Redesigning a nanobody against a Rhizobacter DUF2917 protein

The target is a DUF2917 domain-containing protein from Rhizobacter sp.

Target sequence: MRLTSAPQTAHLQRNQTFNLRARKGQRVEVRTGQVWITQDGDPRDVILDANQCFTLDRSGHALVSALEDASFVLRDAAEVAKAAAVARRTLGGALAPSCAY

Starting nanobody: QVQLQESGGGLVQAGGSLRLSCAASGRGFSDYLMGWFRQAPGKEREFVATVFSSGSRAVYADFVKGRFTLSRDNAKNMVYLQMNSLKPEDTAVYYCGAIYDYGNVNYDEDYDYWGQGTQVTVSS

Here is the predicted structure of the unmutated complex.
């Protein structure tokens, strides 16, 4: 059994960059602003606006760069699965966050 | 754990160039994000640049404006900061830093390891 902290919102001023050590299944959920996500060794450029998310599908470092003042939450794979299960039972899936990627 | 040692600082005239090196020893160099900060007298340490573990992407502070290029050689456990078109405002002690887990790359308190620094002085 693993104990995890509640996710915290990271805040970035325009042109700041947040580094994370990615694990597959973690999800970046943008709350405000716009970010650019790159995964180390991945040629894709992922652009997210507020209320969008992206599920990391590589190990290694990932950078979240603020294209304007932004905030986001990083969720573990277990948290993503738990939140989806709770939303399905409580909300019928109607209010689940959108993940474009 | 990684240990970092900077080199390549010195005195240079405005408009000139310097190449700073950061030699890493210890295990797992290729697992770290590597960056440079600088500190002028009486000022806080400020972000210069950071590069991905593979070297595939680097991010730079706005003041760099294309003058500096950050690279790494994982076979040699080296990080390089090529500084061109130097200005007197670039005068500072330059520090190499490493981050393994997560944090804002622009904040020095989020880096896990630091070198001892190398002095760069740009004369007008």
């Amino acid at each position: 059994m693993r104990l995890t902290s509640a996710p915290q919102t990271a805040h970035l001023q325009r042109n700041q960059t947040f580094n994370l050590r990615a694990r597959k299944g973690q999800r970046v959920e943008v709350r405000t602003g716009q970010v650019w996500i790159t995964q180390d060794g991945d040629p894709r450029d992922v652009i997210l606006d507020a209320n969008q998310c992206f599920t990391l599908d590589r190990s290694g470092h990932a950078l979240v760069s603020a294209l304007e003042d932004a905030s986001f939450v990083l969720r573990d794979a277990a948290e993503v699965a738990k939140a989806a299960a709770v939303a399905r039972r409580t909300l019928g899936g109607a209010l689940a966050p959108s993940c474009a990627y | 754990q990684v240990q970092l040692q900077e080199s390549g600082g010195g005195l240079v005239q405005a408009g000139g160039s310097l190449r700073l090196s950061c030699a890493a020893s210890g295990r797992g160099f290729s697992d770290y994000l590597m960056g440079w900060f600088r500190q002028a007298p009486g000022k806080e340490r400020e972000f210069v640049a950071t590069v991905f573990s593979s070297g595939s992407r680097a991010v730079y502070a706005d003041f760099v404006k294309g003058r500096f290029t950050l690279s790494r050689d994982n076979a040699k456990n080296m990080v390089y900061l090529q500084m061109n078109s130097l200005k007197p405002e670039d005068t500072a002690v330059y520090y190499c830093g490493a981050i393994y887990d997560y944090g804002n790359v622009n904040y020095d308190e989020d880096y896990d390891y630091w070198g001892q620094g190398t002095q760069v002085t740009v004369s007008s």

All structures here are computed, so every effect on binding is a prediction rather than a measurement.

The first mutant is Phe52Met, in CDR2 of the nanobody (numbering is sequential along each chain). Phe52 rests against the target's Thr38, Gln39, Asp40, His61, Ala62 and Leu63. In terms of predicted binding, Phe52Met is a large step backward from the starting design, our initial baseline. The mutant has no reliable docked position. Methionine is slimmer and more flexible than phenylalanine, but without a dependable structure it is unclear why that matters here.

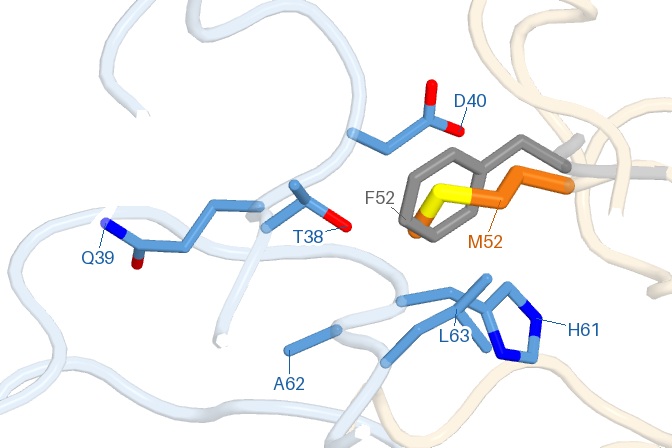
Phe52Met laid onto the earlier pose near target Thr38, Asp40, His61 and Leu63, with the old side chain gray, the new one orange and target residues blue. Dashes in these pictures mark polar contacts in a single prediction; the text follows the consensus of the predictions, so the two can differ.

Next come Gly103Ile and Asn104Met together, in CDR3. Gly103 pairs its backbone with that of the target's Asn19, while Asn104 hydrogen-bonds to the target's Gln16. The pair likely disfavors complex formation, and strongly. No convincing complex emerges. A branched side chain may hinder the backbone pairing, or methionine may suit the polar site poorly, but the effects cannot be separated.

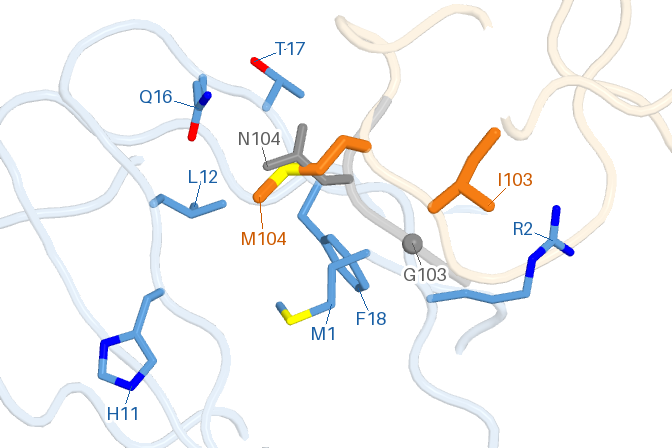
Gly103Ile and Asn104Met, with target Gln16, Thr17 and Phe18.

Tyr102Ala removes a CDR3 ring that lies against the target's Phe18 and Leu20. Introduced into this binder, it is a predicted improvement for binding, and it joins the baseline. Alanine still touches Phe18 but no longer reaches Leu20. Lost contact does not explain a gain, though a smaller residue might let the neighboring backbone settle more easily against the target's strand.

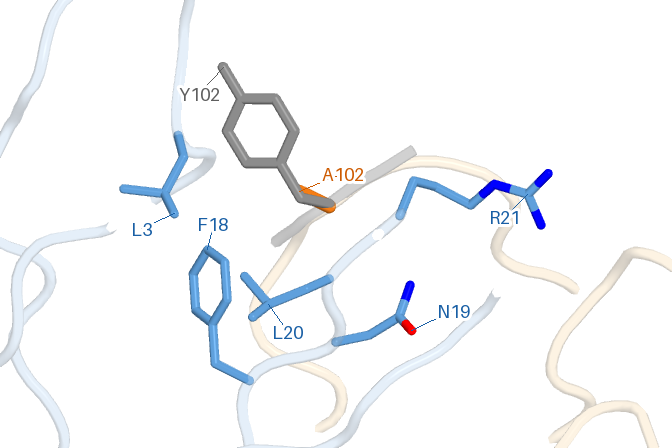
Tyr102Ala, with target Phe18, Asn19, Leu20 and Arg21.

Gly103Tyr puts a ring on the glycine that pairs with target Asn19. For this variant, the predicted affinity declines. The pairing survives, and tyrosine adds packing against the target's Arg2 and Leu3 and a hydrogen bond to the Leu3 backbone. Elsewhere, the binder's Ser53 gains a backbone hydrogen bond to target Asp40, while its Tyr107 loses contact with target Gln16. The new contacts evidently do not pay for replacing glycine, whose compactness or backbone freedom may matter more.

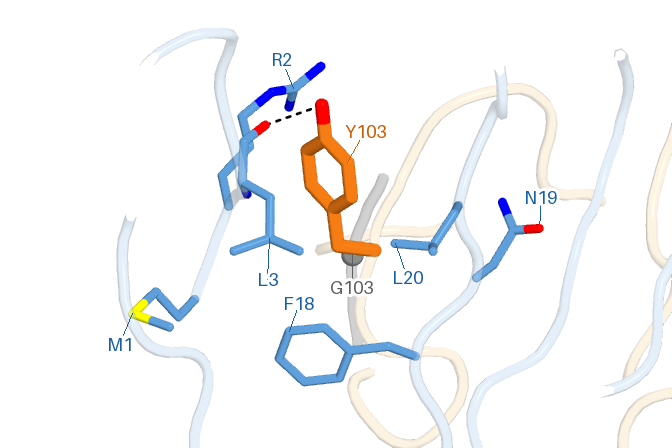
Gly103Tyr, with target Arg2, Leu3, Phe18 and Asn19.

Ser54Tyr alters a CDR2 serine that hydrogen-bonds to the target's Asp40 through both backbone and side chain. In terms of modeled binding, it is neither a gain nor a loss, and the baseline keeps serine. Tyrosine packs against Asp40 instead, and that contact may roughly make up for the missing hydrogen bonds.

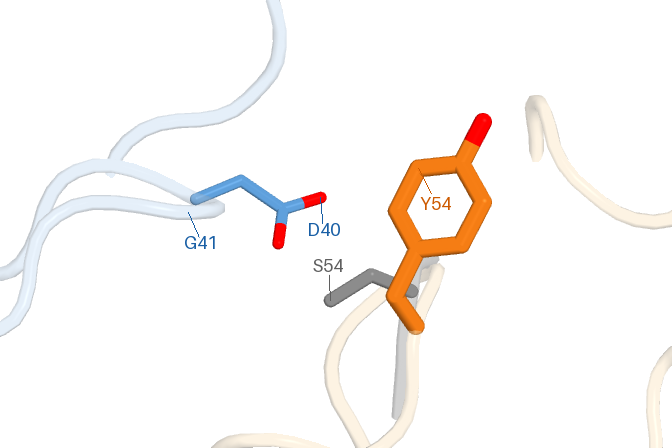
Ser54Tyr, with target Asp40 and Gly41.

Gly103His tries a smaller, more polar ring at the position paired with target Asn19. It likely disfavors complex formation, so glycine stays. The backbone pairing again holds, and the binder's Val105 picks up contact with Asn19. The contacts show no obvious fault, but the similar result with tyrosine suggests that a side chain here carries a cost of its own.

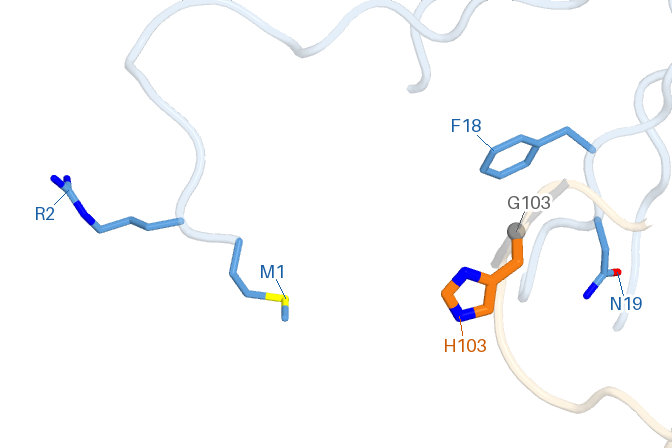
Gly103His, with target Met1, Arg2, Phe18 and Asn19.

Asp110His changes a CDR3 residue that has no persistent contact with the target. Introduced into this binder, it is a major predicted setback. The nanobody no longer docks in a trustworthy way, which direct contacts cannot explain. The aspartate may help hold the loop in shape, or its negative charge may matter at a distance.

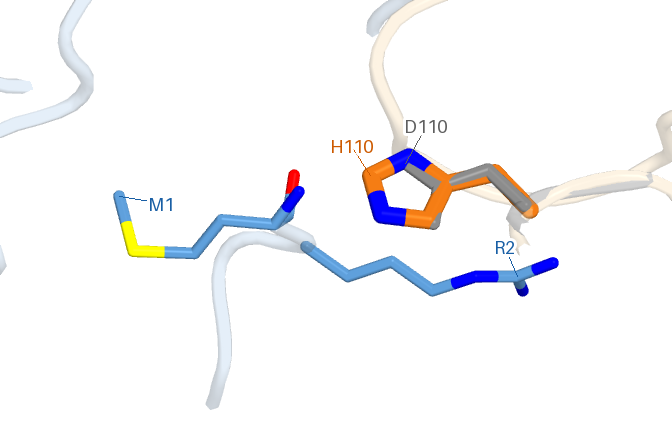
Asp110His laid onto the earlier pose, with target Met1 and Arg2.

Phe52Met now returns, on the baseline that carries Ala102. As before, the phenylalanine lies against the target's Thr38, Gln39, Asp40, His61, Ala62 and Leu63. For this variant, the predicted affinity improves, and Met52 is carried forward. Methionine packs against Asp40, His61, Ala62 and Leu63, perhaps adapting to this uneven surface better than a rigid ring can. The only sequence difference from the first attempt is Tyr102Ala, so the effect in CDR2 appears to depend on a residue in CDR3. The contacts do not reveal how.

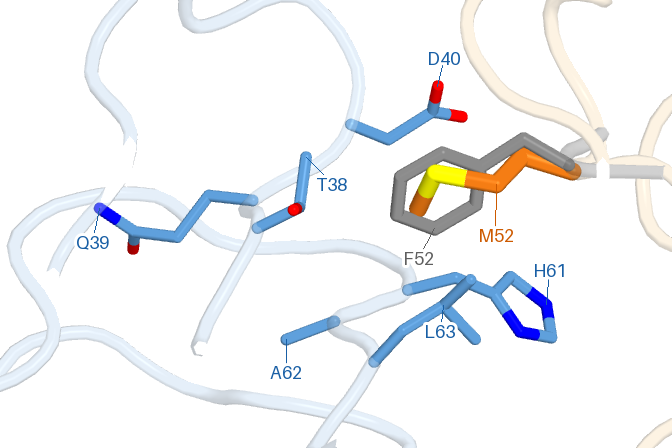
Phe52Met, with target Thr38, Gln39, Asp40, His61, Ala62 and Leu63.

The next mutant combines Gly103Asn with Asn106Gly. Gly103 pairs with target Asn19, and Asn106 packs against target Gln16 while hydrogen-bonding to the backbone of Thr17. In terms of predicted binding, the pair falls far below the baseline. No dependable binding geometry is found. Losing Gly103 has been unfavorable each time, but stripping away the Asn106 side chain could also be responsible.

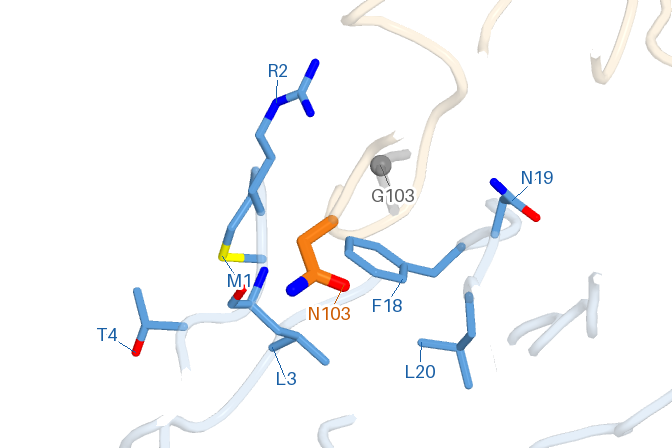
Gly103Asn laid onto the earlier pose, with target Leu3, Phe18, Asn19 and Leu20.

Asn104Tyr replaces the CDR3 amide that hydrogen-bonds to target Gln16. It likely disfavors complex formation by a wide margin. Tyrosine only grazes the target's Thr17 and Phe18, and the whole nanobody shifts. The binder's Asp31 and Tyr100 lose hydrogen bonds to target Arg21, and its Ser56 loses its bond to target Asp40. The ring probably cannot fit in the original arrangement, so the disturbance spreads to the other loops.

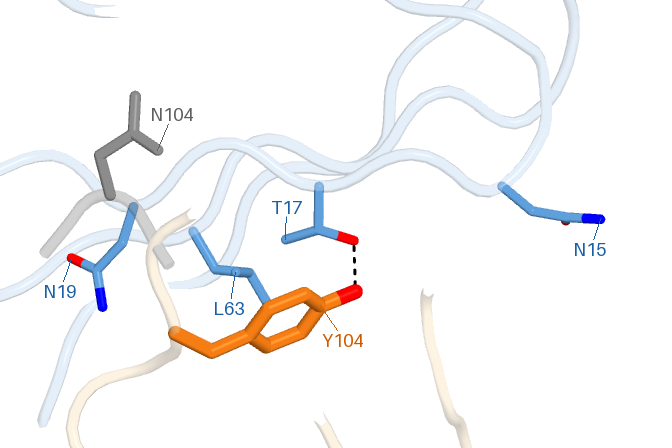
Asn104Tyr with the old binder laid onto the new pose, showing target Asn15, Thr17, Asn19 and Leu63.

Ser56Thr and Val59Tyr arrive together in CDR2, where Ser56 hydrogen-bonds to target Asp40 and Val59 touches target Thr17. Introduced into this binder, they are a large predicted setback. Thr56 only brushes Asp40 and Gly41, while Tyr59 packs against the target's Trp36 and Leu63 and hydrogen-bonds to Thr38. The binder's Arg57 loses its packing on Trp36 and gains a bond to the backbone of target Pro43, and its Leu33 loses contact with target His61. Tyrosine may be crowding Arg57 out of its place, although this mutant does not isolate either substitution.

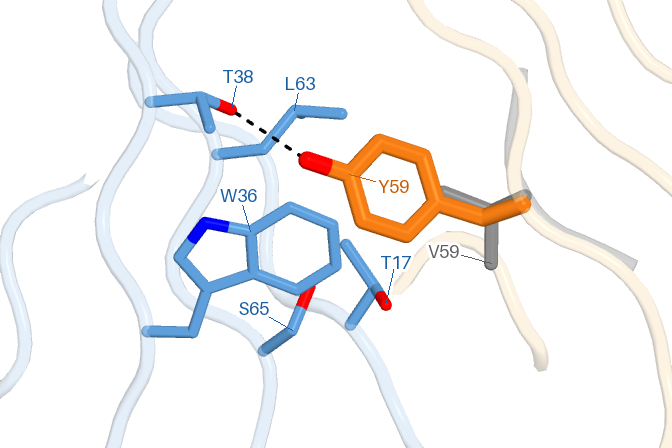
Val59Tyr, with target Thr17, Trp36, Thr38, Leu63 and Ser65.

Val105Gly removes the side chain from a CDR3 residue that both packs against target Thr17 and pairs with its backbone. For this variant, the predicted affinity declines sharply. No credible docked structure remains. Valine favors an extended backbone, so glycine probably loosens the strand pairing as well as giving up the packing.

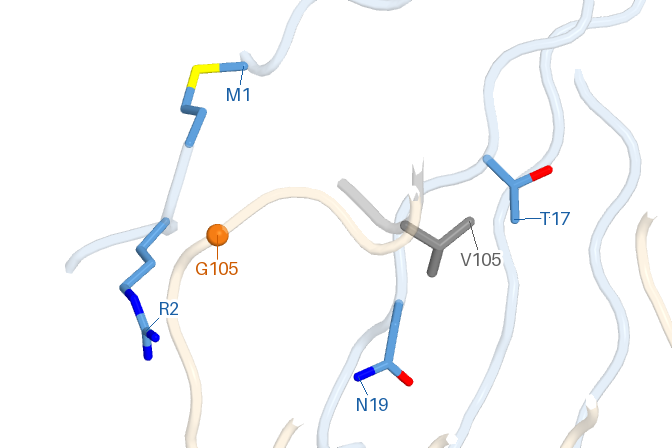
Val105Gly laid onto the earlier pose, with target Thr17 and Asn19.

Ser56Thr appears again, now with Asp112Asn. Ser56 hydrogen-bonds to target Asp40, and Asp112 in CDR3 makes no lasting target contact. In terms of predicted binding, the pair improves on the baseline, and both substitutions are kept. Thr56 now hydrogen-bonds to the backbone of target Gly41, as does the binder's Ser54, while its Asp31 loses a backbone bond to target Arg21. Asn112 still has no steady contact. A better grip on the target's loop or the removal of a negative charge could explain the gain, so neither substitution gets sole credit. The result does make Val59Tyr the likelier culprit in the earlier pair.

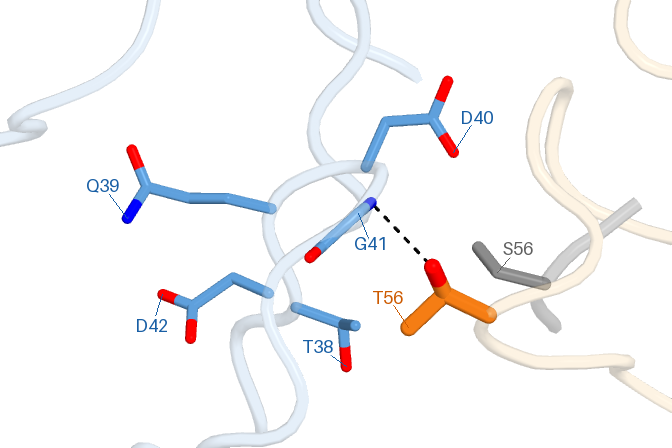
Ser56Thr, with target Asp40, Gly41 and Asp42.

Asp101Tyr changes a CDR3 residue whose backbone hydrogen-bonds to target Asn19. It likely disfavors complex formation, and the baseline keeps aspartate. Tyrosine preserves that bond and adds nothing, so the contacts leave the decline unexplained. One possibility is that a negative charge is useful near the target's Arg21.

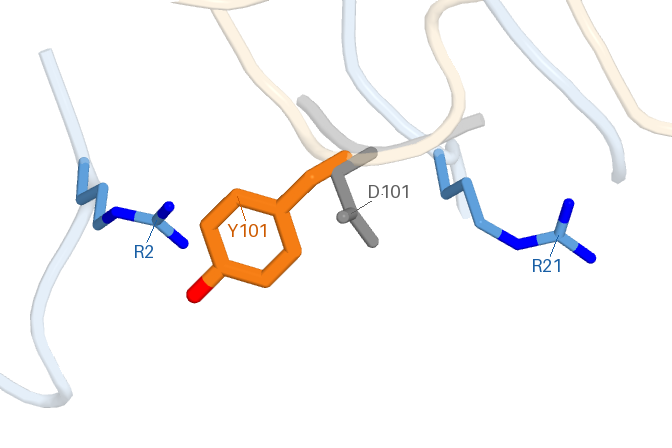
Asp101Tyr, with target Arg2 and Arg21.

Asp31Arg reverses a charge in CDR1. Asp31 makes a backbone hydrogen bond to target His61, and in the starting design it also forms a salt bridge with target Arg21. Introduced into this binder, the substitution is a severe predicted setback. The model cannot place the nanobody with any certainty. Repulsion from Arg21 is a plausible reason, even though the salt bridge is not a steady feature of the current baseline.

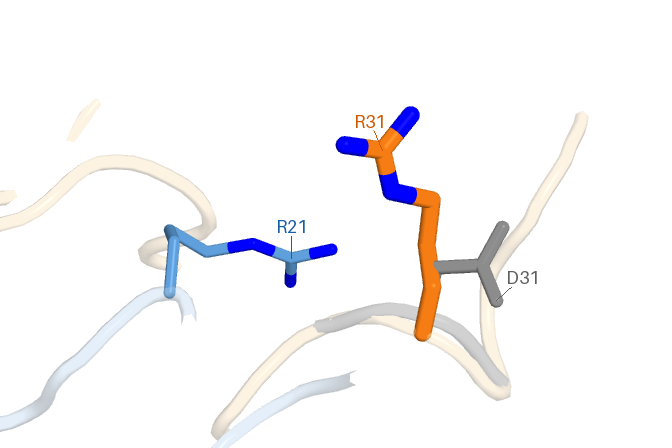
Asp31Arg laid onto the earlier pose, with target Arg21.

Asn106Gln lengthens the amide side chain that packs against target Gln16 and hydrogen-bonds to the Thr17 backbone. For this variant, the predicted affinity holds steady, and asparagine stays. Glutamine keeps those contacts, adds packing against Thr17 and reaches the backbone of target Asn15. Meanwhile, the binder's framework Asp62 loses its hydrogen bond to Asn15, and its Asn104 loses the bond to Gln16. The gains and losses appear to cancel.

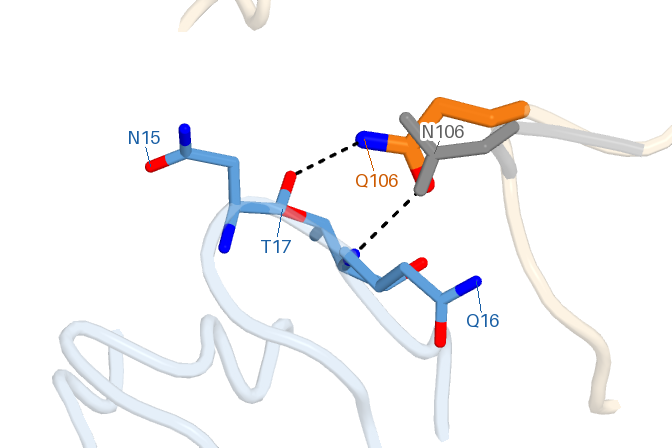
Asn106Gln, with target Asn15, Gln16 and Thr17.

The best design overall carries Phe52Met, Ser56Thr, Tyr102Ala and Asp112Asn. It has a confidently modeled interface and is predicted to bind far better than the starting nanobody.

Final sequence: QVQLQESGGGLVQAGGSLRLSCAASGRGFSDYLMGWFRQAPGKEREFVATVMSSGTRAVYADFVKGRFTLSRDNAKNMVYLQMNSLKPEDTAVYYCGAIYDAGNVNYDEDYNYWGQGTQVTVSS

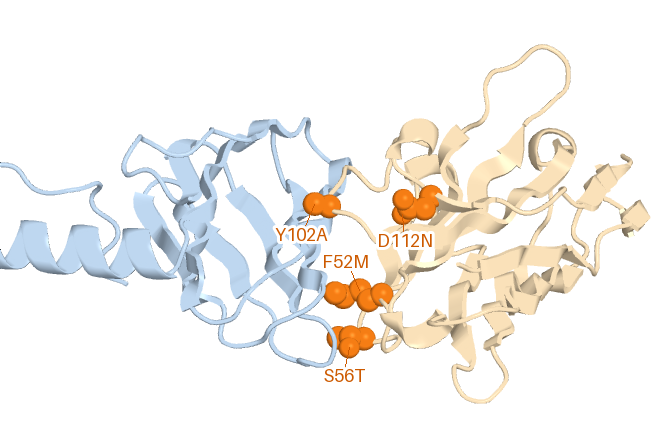
The final complex, with the target pale blue, the binder pale orange and the side chains that differ from the start as orange spheres.

The predictions favor a CDR3 that pairs its backbone with the target's strand at Thr17 and Asn19. On the binder, that means glycine at 103, valine at 105 and a small alanine at 102. Beside target Gln16, they favor the compact Asn104 and accept either asparagine or glutamine at 106.

In CDR2, the predictions favor Met52 against the target's patch around Ala62 and Leu63, provided Ala102 is present. Arg57, which is never substituted, lies across target Trp36, Thr38 and Leu63 and hydrogen-bonds to Thr38 and Ser65, and keeping its neighbor Val59 small probably leaves it room. Hydroxyl side chains at binder positions 54 and 56 suit the target's loop at Asp40 and Gly41, although 54 also tolerates tyrosine. Thr56 has support only in combination with Asn112.

Finally, the predictions favor keeping the binder's aspartates at 31, 101 and 110, even where their side chains make no steady contact. They argue against a positive charge facing target Arg21, against bulky residues at binder positions 103 and 104, and against stripping the side chain from Val105.